The target is a bacterial acyl carrier protein.

Target sequence: MAEVFDRVRKVICEQLSVTEGEVSEDKRFQEDLNADSLDVVELIMALEEEFGIEIPDDDVANMKTVGDVSGYVASKV

Starting nanobody (VHH), numbered sequentially along the chain: QLQLVESGGGLVQAGGSMRLSCAASRNVRRYLVGWHRQAPGKQRELVAKILRGAREYADSVKGRFTISRDNTKNTVYLQMNSLKVEDTAVYYCAAREYNSEDPYWGQGTQVTVSS

A model of the two together, with the target as the first chain:
């Protein structure tokens, strides 16, 4: 759990150009991290590569917060 | 090398509709594909972009233009409705890999909207 979150946080920092201190599970990608919907899809694609998983587009559409993404990734590894 | 070929441009009366096509030389499902336009004397501007299931539009075209793709034909479309004279421009297709800064560009197709 914590190891997965730490890896997810690193990818978020790289893709969205934010600091680790800005990234917590309650943060919303668009409202809090200034990511538009395309930025979120690009982030999801980077996470797919990092973890060797594939995330269906329907599931991506429901991912609004860092916690949504980290929870999903944790459920697949 | 990815190649992009635009088609579907031409002359249309204001209020009309037109669909542009961007045919890619290979699958672009994992590419960010965008339509841009350049009117005479103006800078090239983004009109719409698509990546997987996500789409974004310039404010000036929201509600009138729709970007879509058909991955079986390696083609991205721009449906343009309720056309205005100010939509007159050369329209370009651009595609980049999601993790790249370097887009490929098509040659452009002229859209002319007459009153």
């Amino acid at each position: 759990m914590a190891e997965v979150f730490d890896r997810v946080r690193k990818v978020i920092c790289e893709q969205l150009s934010v600091t680790e201190g800005e990234v917590s599970e309650d943060k919303r990608f668009q409202e809090d991290l200034n990511a538009d919907s395309l930025d979120v899809v690009e982030l999801i694609m980077a996470l797919e590569e990092e973890f060797g998983i594939e995330i269906p587009d329907d599931d991506v559409a429901n991912m609004k917060t860092v916690g949504d993404v980290s929870g999903y990734v944790a459920s697949k590894v | 090398q990815l190649q992009l070929v635009e088609s579907g441009g031409g002359l249309v009366q204001a209020g009309g509709s037109m669909r542009l096509s961007c045919a890619a030389s290979r699958n672009v499902r994992r590419y960010l594909v965008g339509w841009h336009r350049q009117a005479p004397g103006k800078q090239r501007e983004l009109v719409a972009k698509i990546l997987r299931g996500a789409r974004e539009y310039a404010d000036s075209v929201k509600g009138r233009f729709t970007i879509s793709r058909d991955n079986t034909k390696n083609t991205v479309y721009l449906q343009m409705n309720s056309l205005k004279v100010e939509d007159t421009a050369v329209y370009y297709c651009a595609a980049r890999e999601y993790n790249s800064e370097d887009p490929y560009w098509g040659q452009g197709t002229q859209v002319t909207v007459s009153s």

All structures here are computer models, and every effect on binding is predicted from them rather than measured.

The first mutant carries Arg96Tyr in the binder's CDR3, and predicted binding is reduced relative to the starting design. Arg96 forms a salt bridge with target Glu42, whereas tyrosine finds no stable partner. Nearby, binder Tyr98 loses its hydrogen bond to target Glu49. Removing a positive charge beside this acidic helix may be part of the cost. The starting design remains the running best.

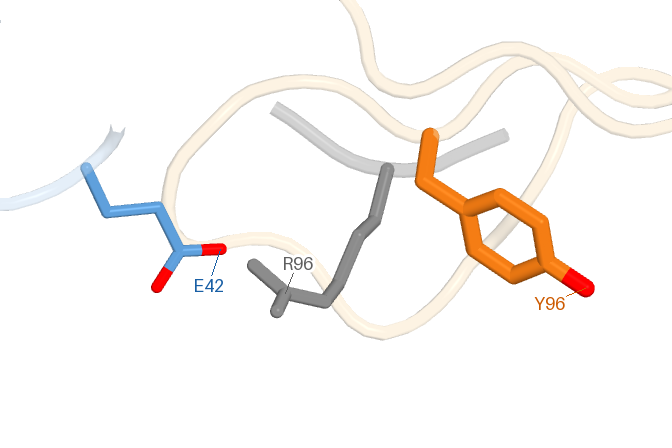
Arg96Tyr beside target Glu42, with the old side chain in gray, the new one in orange and target residues in blue. Throughout, dashed lines are the polar contacts of just the one model drawn; the text follows the consensus of the predictions, so the two can differ.

With Arg96Lys at the same position, predicted binding is essentially unchanged, and the edit is not kept. Lysine also fails to hold the salt bridge to target Glu42, so losing that bridge cannot alone explain the tyrosine result. A positive charge in the vicinity may be enough, even without a fixed partner.

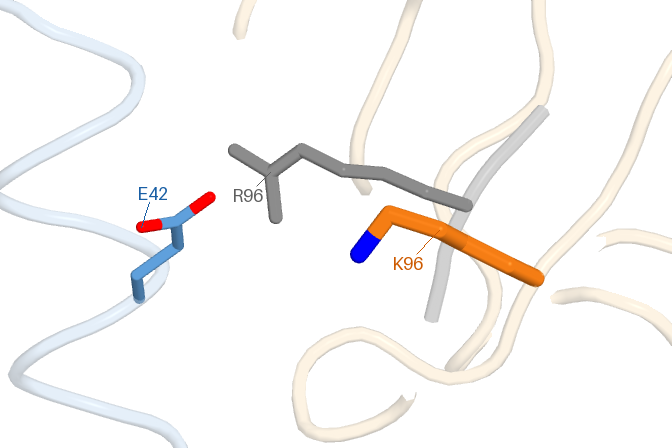
Arg96Lys beside target Glu42.

Arg52Asn, in CDR2, is strongly disfavored by the calculation. The arginine lies against target Val41 and Met45, forms salt bridges with target Glu48 and Asp57, and hydrogen-bonds to the target backbone at Ile55. With asparagine, the binder cannot be placed reliably on the target. A short, neutral side chain probably cannot cross the hydrophobic patch to reach the acidic groups.

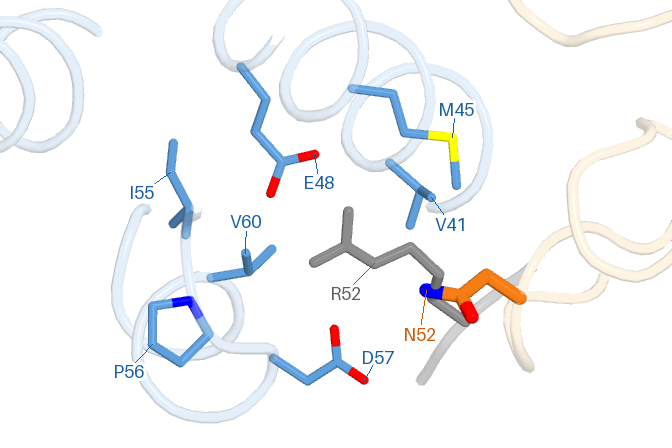
Arg52Asn among target Val41, Met45, Glu48, Ile55 and Asp57.

The modelled interface deteriorates with Arg52Leu. Leucine preserves the packing against target Val41 and Met45 but has no polar tip for the salt bridges or the backbone hydrogen bond. Elsewhere, binder Arg29 gains contact with target Glu54 and binder Arg30 bonds to the backbone of target Met45, while binder Leu51 loses contact with target Leu38. Hydrophobic packing seems to be only part of what Arg52 provides.

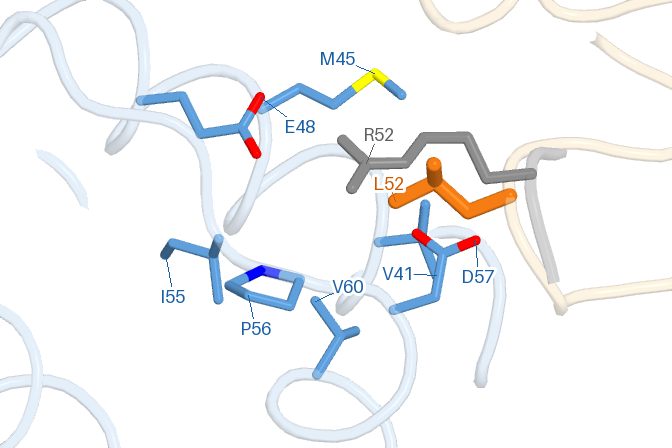
Arg52Leu among target Val41, Met45, Glu48, Ile55 and Asp57.

The CDR2 edit Arg55Asn leaves predicted binding about the same. Both side chains only graze target Ser37 and Leu38, which suggests that this arginine, unlike binder Arg52, contributes little through its charge or length. The running best keeps Arg55.

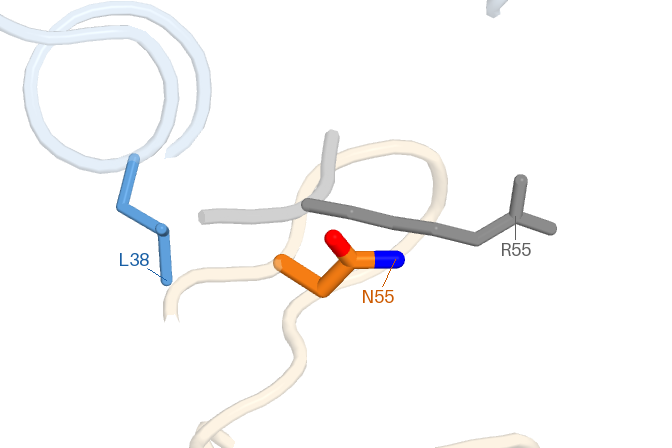
Arg55Asn near target Leu38.

Glu56Val, also in CDR2, is neither favored nor disfavored by the calculation and is not carried forward. The glutamate hydrogen-bonds to target Ser37 and rests against target Leu38, but sits close to the like charge of target Asp36. Valine keeps the Leu38 contact and removes both the repulsion and the hydrogen bond, while binder Ala54 gains contact with target Val41. These gains and losses may cancel.

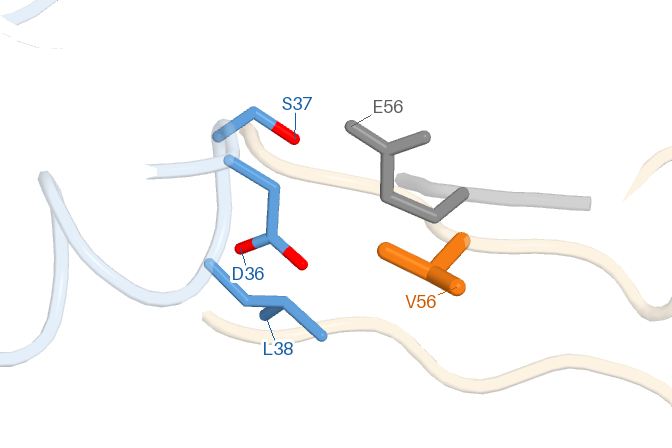
Glu56Val beside target Asp36, Ser37 and Leu38.

Predicted binding is unchanged in the CDR2 mutant Ile50Val. Either residue makes only marginal contact with target Leu38, so trimming a methyl group alters little at the interface. Binder Tyr98 picks up a hydrogen bond to the backbone of target Met45 without evident benefit, and the starting design is still the running best.

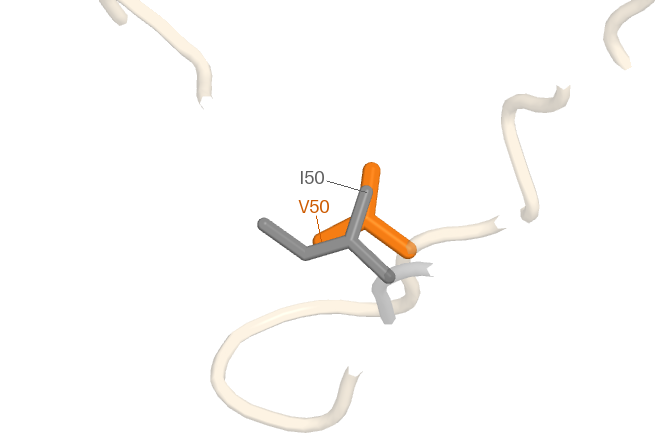
Ile50Val, with no target residue close enough to be drawn.

Arg52Lys sharply reduces predicted binding. Although the positive charge is retained, the arginine's network with target Glu48, Asp57 and the Ile55 backbone gives way to a complex with no dependable geometry. The likely difference is arginine's flat guanidinium group, which reaches further and can spread hydrogen bonds over more widely spaced partners than lysine's amine.

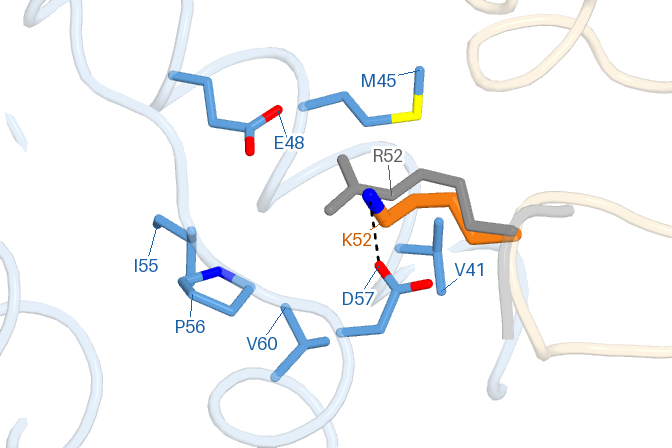
Arg52Lys among target Val41, Met45, Glu48, Ile55 and Asp57.

With Leu51Phe in CDR2, the modelled interface deteriorates severely. Leucine nestles among Leu38, Val41, Glu42 and Met45 on the target helix. The mutant has no trustworthy binding arrangement, so its contacts cannot be read, but a larger, rigid ring plausibly does not fit the space that leucine fills.

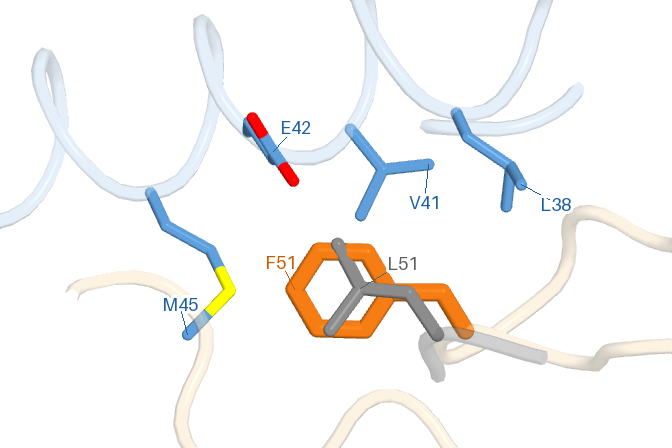
Leu51Phe against target Leu38, Val41, Glu42 and Met45.

With Leu32Val in CDR1, the modelled interface improves, and this mutant becomes the running best. Both residues only brush target Leu38 and Glu42, and the contact changes lie elsewhere. Binder Glu56 gains packing against target Asp36 and a hydrogen bond to the backbone of target Ser37, while binder Arg30 loses its salt bridge to target Glu48. The smaller side chain may let the binder settle a little differently.

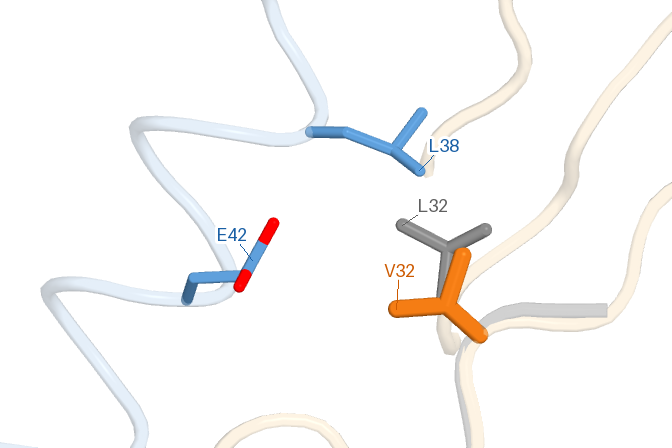
Leu32Val near target Leu38 and Glu42.

On the Val32 background, Arg52Ser greatly reduces predicted binding. Serine still touches target Val41 and hydrogen-bonds to target Asp57, but the arginine's salt bridges are gone, along with its contacts to target Met45 and the Ile55 backbone. Binder Arg30 regains its bridge to target Glu48, which apparently cannot stand in for the lost network.

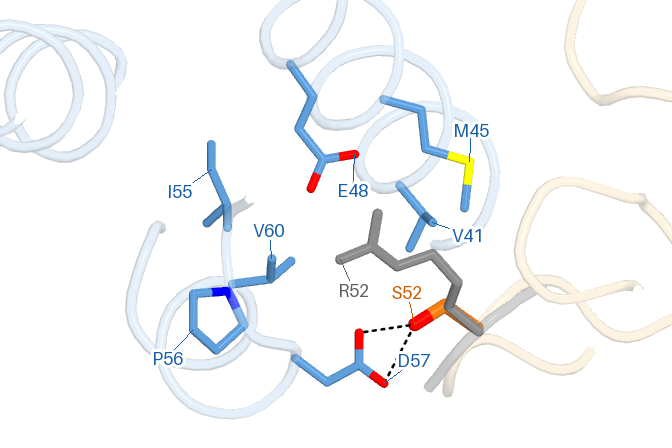
Arg52Ser among target Val41, Met45, Glu48, Ile55 and Asp57.

Ile50Val, now combined with Val32, makes no appreciable difference to predicted binding. Contact with target Leu38 is slight before and after the edit, as it is on the starting background. The running best retains isoleucine.

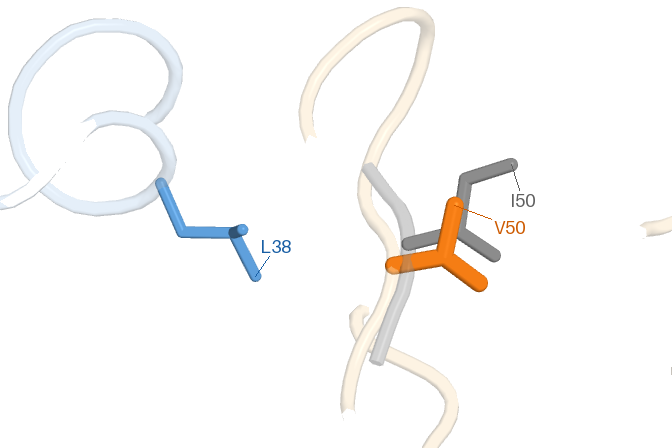
Ile50Val near target Leu38.

The calculation is indifferent to Lys49Met in CDR2, and the edit is not kept. Methionine leans on target Leu38 just as lysine does. This suggests that the hydrocarbon stem of lysine supplies the contact and that its charge is dispensable here.

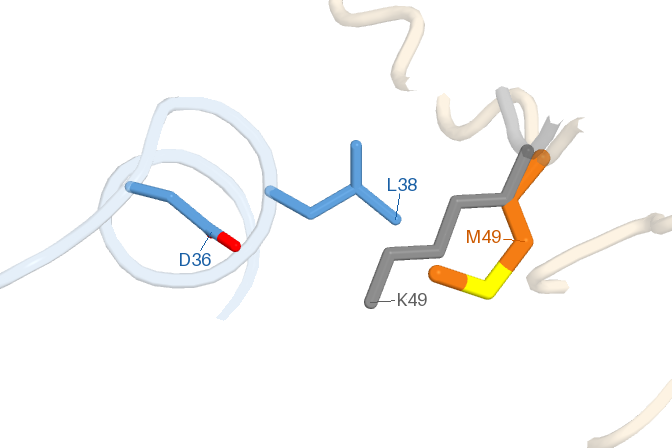
Lys49Met beside target Asp36 and Leu38.

Ile50Tyr is favored by the calculation and joins Val32 in the running best. Like isoleucine, tyrosine hardly reaches target Leu38, so its direct contacts do not explain the gain. The salt bridge between binder Arg30 and target Glu48 returns, raising the possibility that the larger residue acts indirectly on how the binding loops sit.

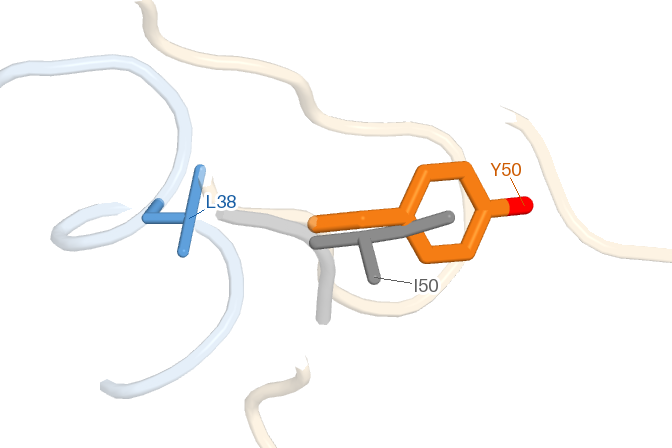
Ile50Tyr near target Leu38.

When Arg52Leu is made alongside Val32 and Tyr50, predicted binding is greatly reduced. In the running best, arginine still spans target Val41 and Met45 to engage Glu48, Asp57 and the Ile55 backbone. Leucine keeps the hydrophobic contacts on the starting background, but here it yields no reliable complex. The retained edits do not seem to relieve the dependence on arginine.

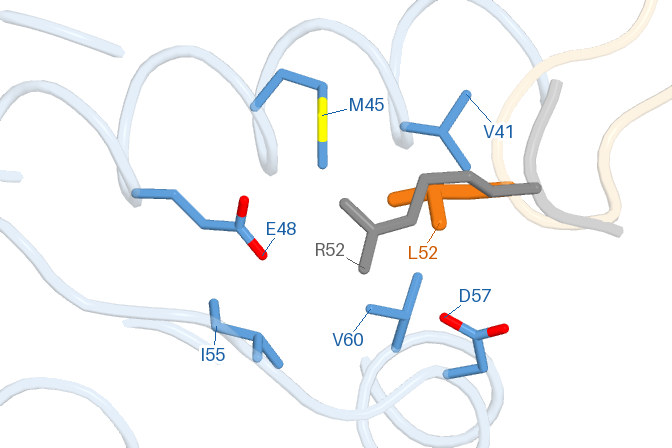
Arg52Leu among target Val41, Met45, Glu48, Ile55 and Asp57.

Leu51Phe on this same background is heavily disfavored by the calculation. Leucine's fit against target Leu38, Val41, Glu42 and Met45 is again replaced by an uncertain placement of the binder. Seeing this on both backgrounds supports the idea that the site selects for size and shape as well as hydrophobicity.

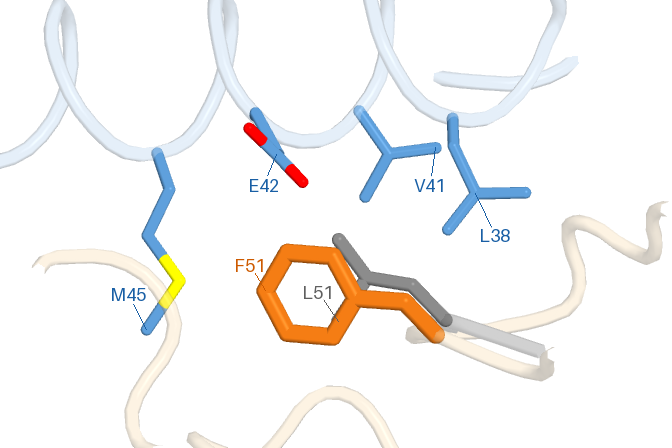
Leu51Phe against target Leu38, Val41, Glu42 and Met45.

The CDR3 edit Tyr98Trp improves predicted binding and is added to the running best. Tyrosine lies against target Met45 and Ala46 and hydrogen-bonds to target Glu49. Tryptophan gives up that bond but extends the packing to Glu49, and binder Arg30 again loses its salt bridge to target Glu48. Broader aromatic coverage of the helix appears to outweigh both polar losses.

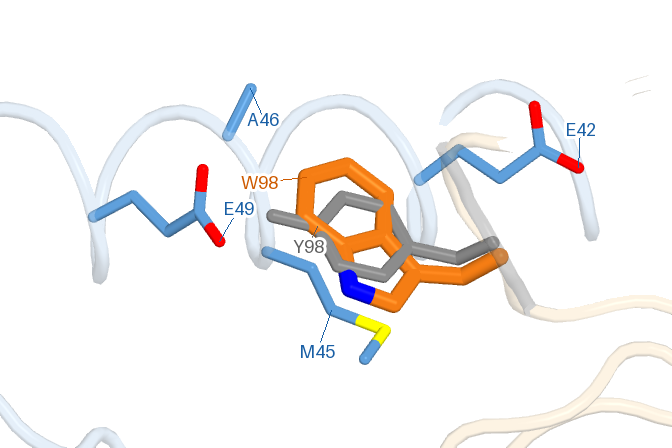
Tyr98Trp against target Glu42, Met45, Ala46 and Glu49.

In the Arg52Tyr mutant, built on the Trp98 design, the modelled interface deteriorates drastically and the edit is dropped. No well-defined complex emerges to replace the arginine's packing, salt bridges and backbone hydrogen bond. Tyrosine offers bulk and a hydroxyl group, but its neutral, rigid ring is presumably a poor match for target Glu48 and Asp57.

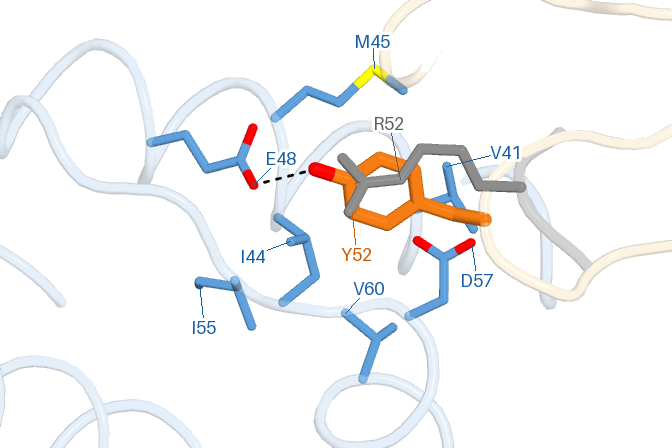
Arg52Tyr among target Val41, Ile44, Met45, Glu48, Ile55 and Asp57.

The best design overall carries Leu32Val, Ile50Tyr and Tyr98Trp. Its predicted binding is greatly improved over the start, and its interface is modelled with confidence.

Final sequence: QLQLVESGGGLVQAGGSMRLSCAASRNVRRYVVGWHRQAPGKQRELVAKYLRGAREYADSVKGRFTISRDNTKNTVYLQMNSLKVEDTAVYYCAAREWNSEDPYWGQGTQVTVSS

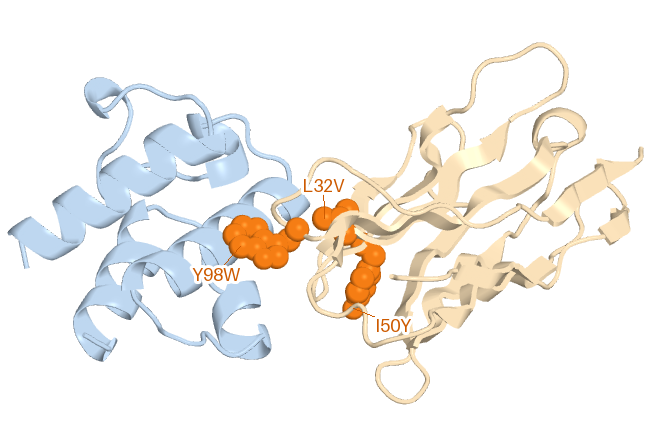
The whole final complex, with the target in pale blue, the binder in pale orange and the side chains that differ from the start as orange spheres.

The predictions favor a binder that covers the target's hydrophobic helical strip of Leu38, Val41 and Met45 while bringing positive charge to the acidic residues around it. Binder positions 51 and 52 appear to carry the interface. Position 51 suits leucine, a branched aliphatic side chain that fits against the helix. Position 52 calls for arginine, which combines packing with bonds to target Glu48, Asp57 and the Ile55 backbone.

Around this core, the calculation prefers the broad ring of tryptophan at binder position 98, over target Met45, Ala46 and Glu49, and either arginine or lysine at binder position 96. It also favors the smaller valine at 32 and an aromatic tyrosine at 50, possibly for indirect reasons, although Val32 does pack against target Leu38 in the final model. Binder positions 49, 55 and 56 each tolerate the uncharged replacement tried.

On these predictions, the edits to avoid are phenylalanine at binder position 51, tyrosine at 96 and replacement of Arg52, even by lysine.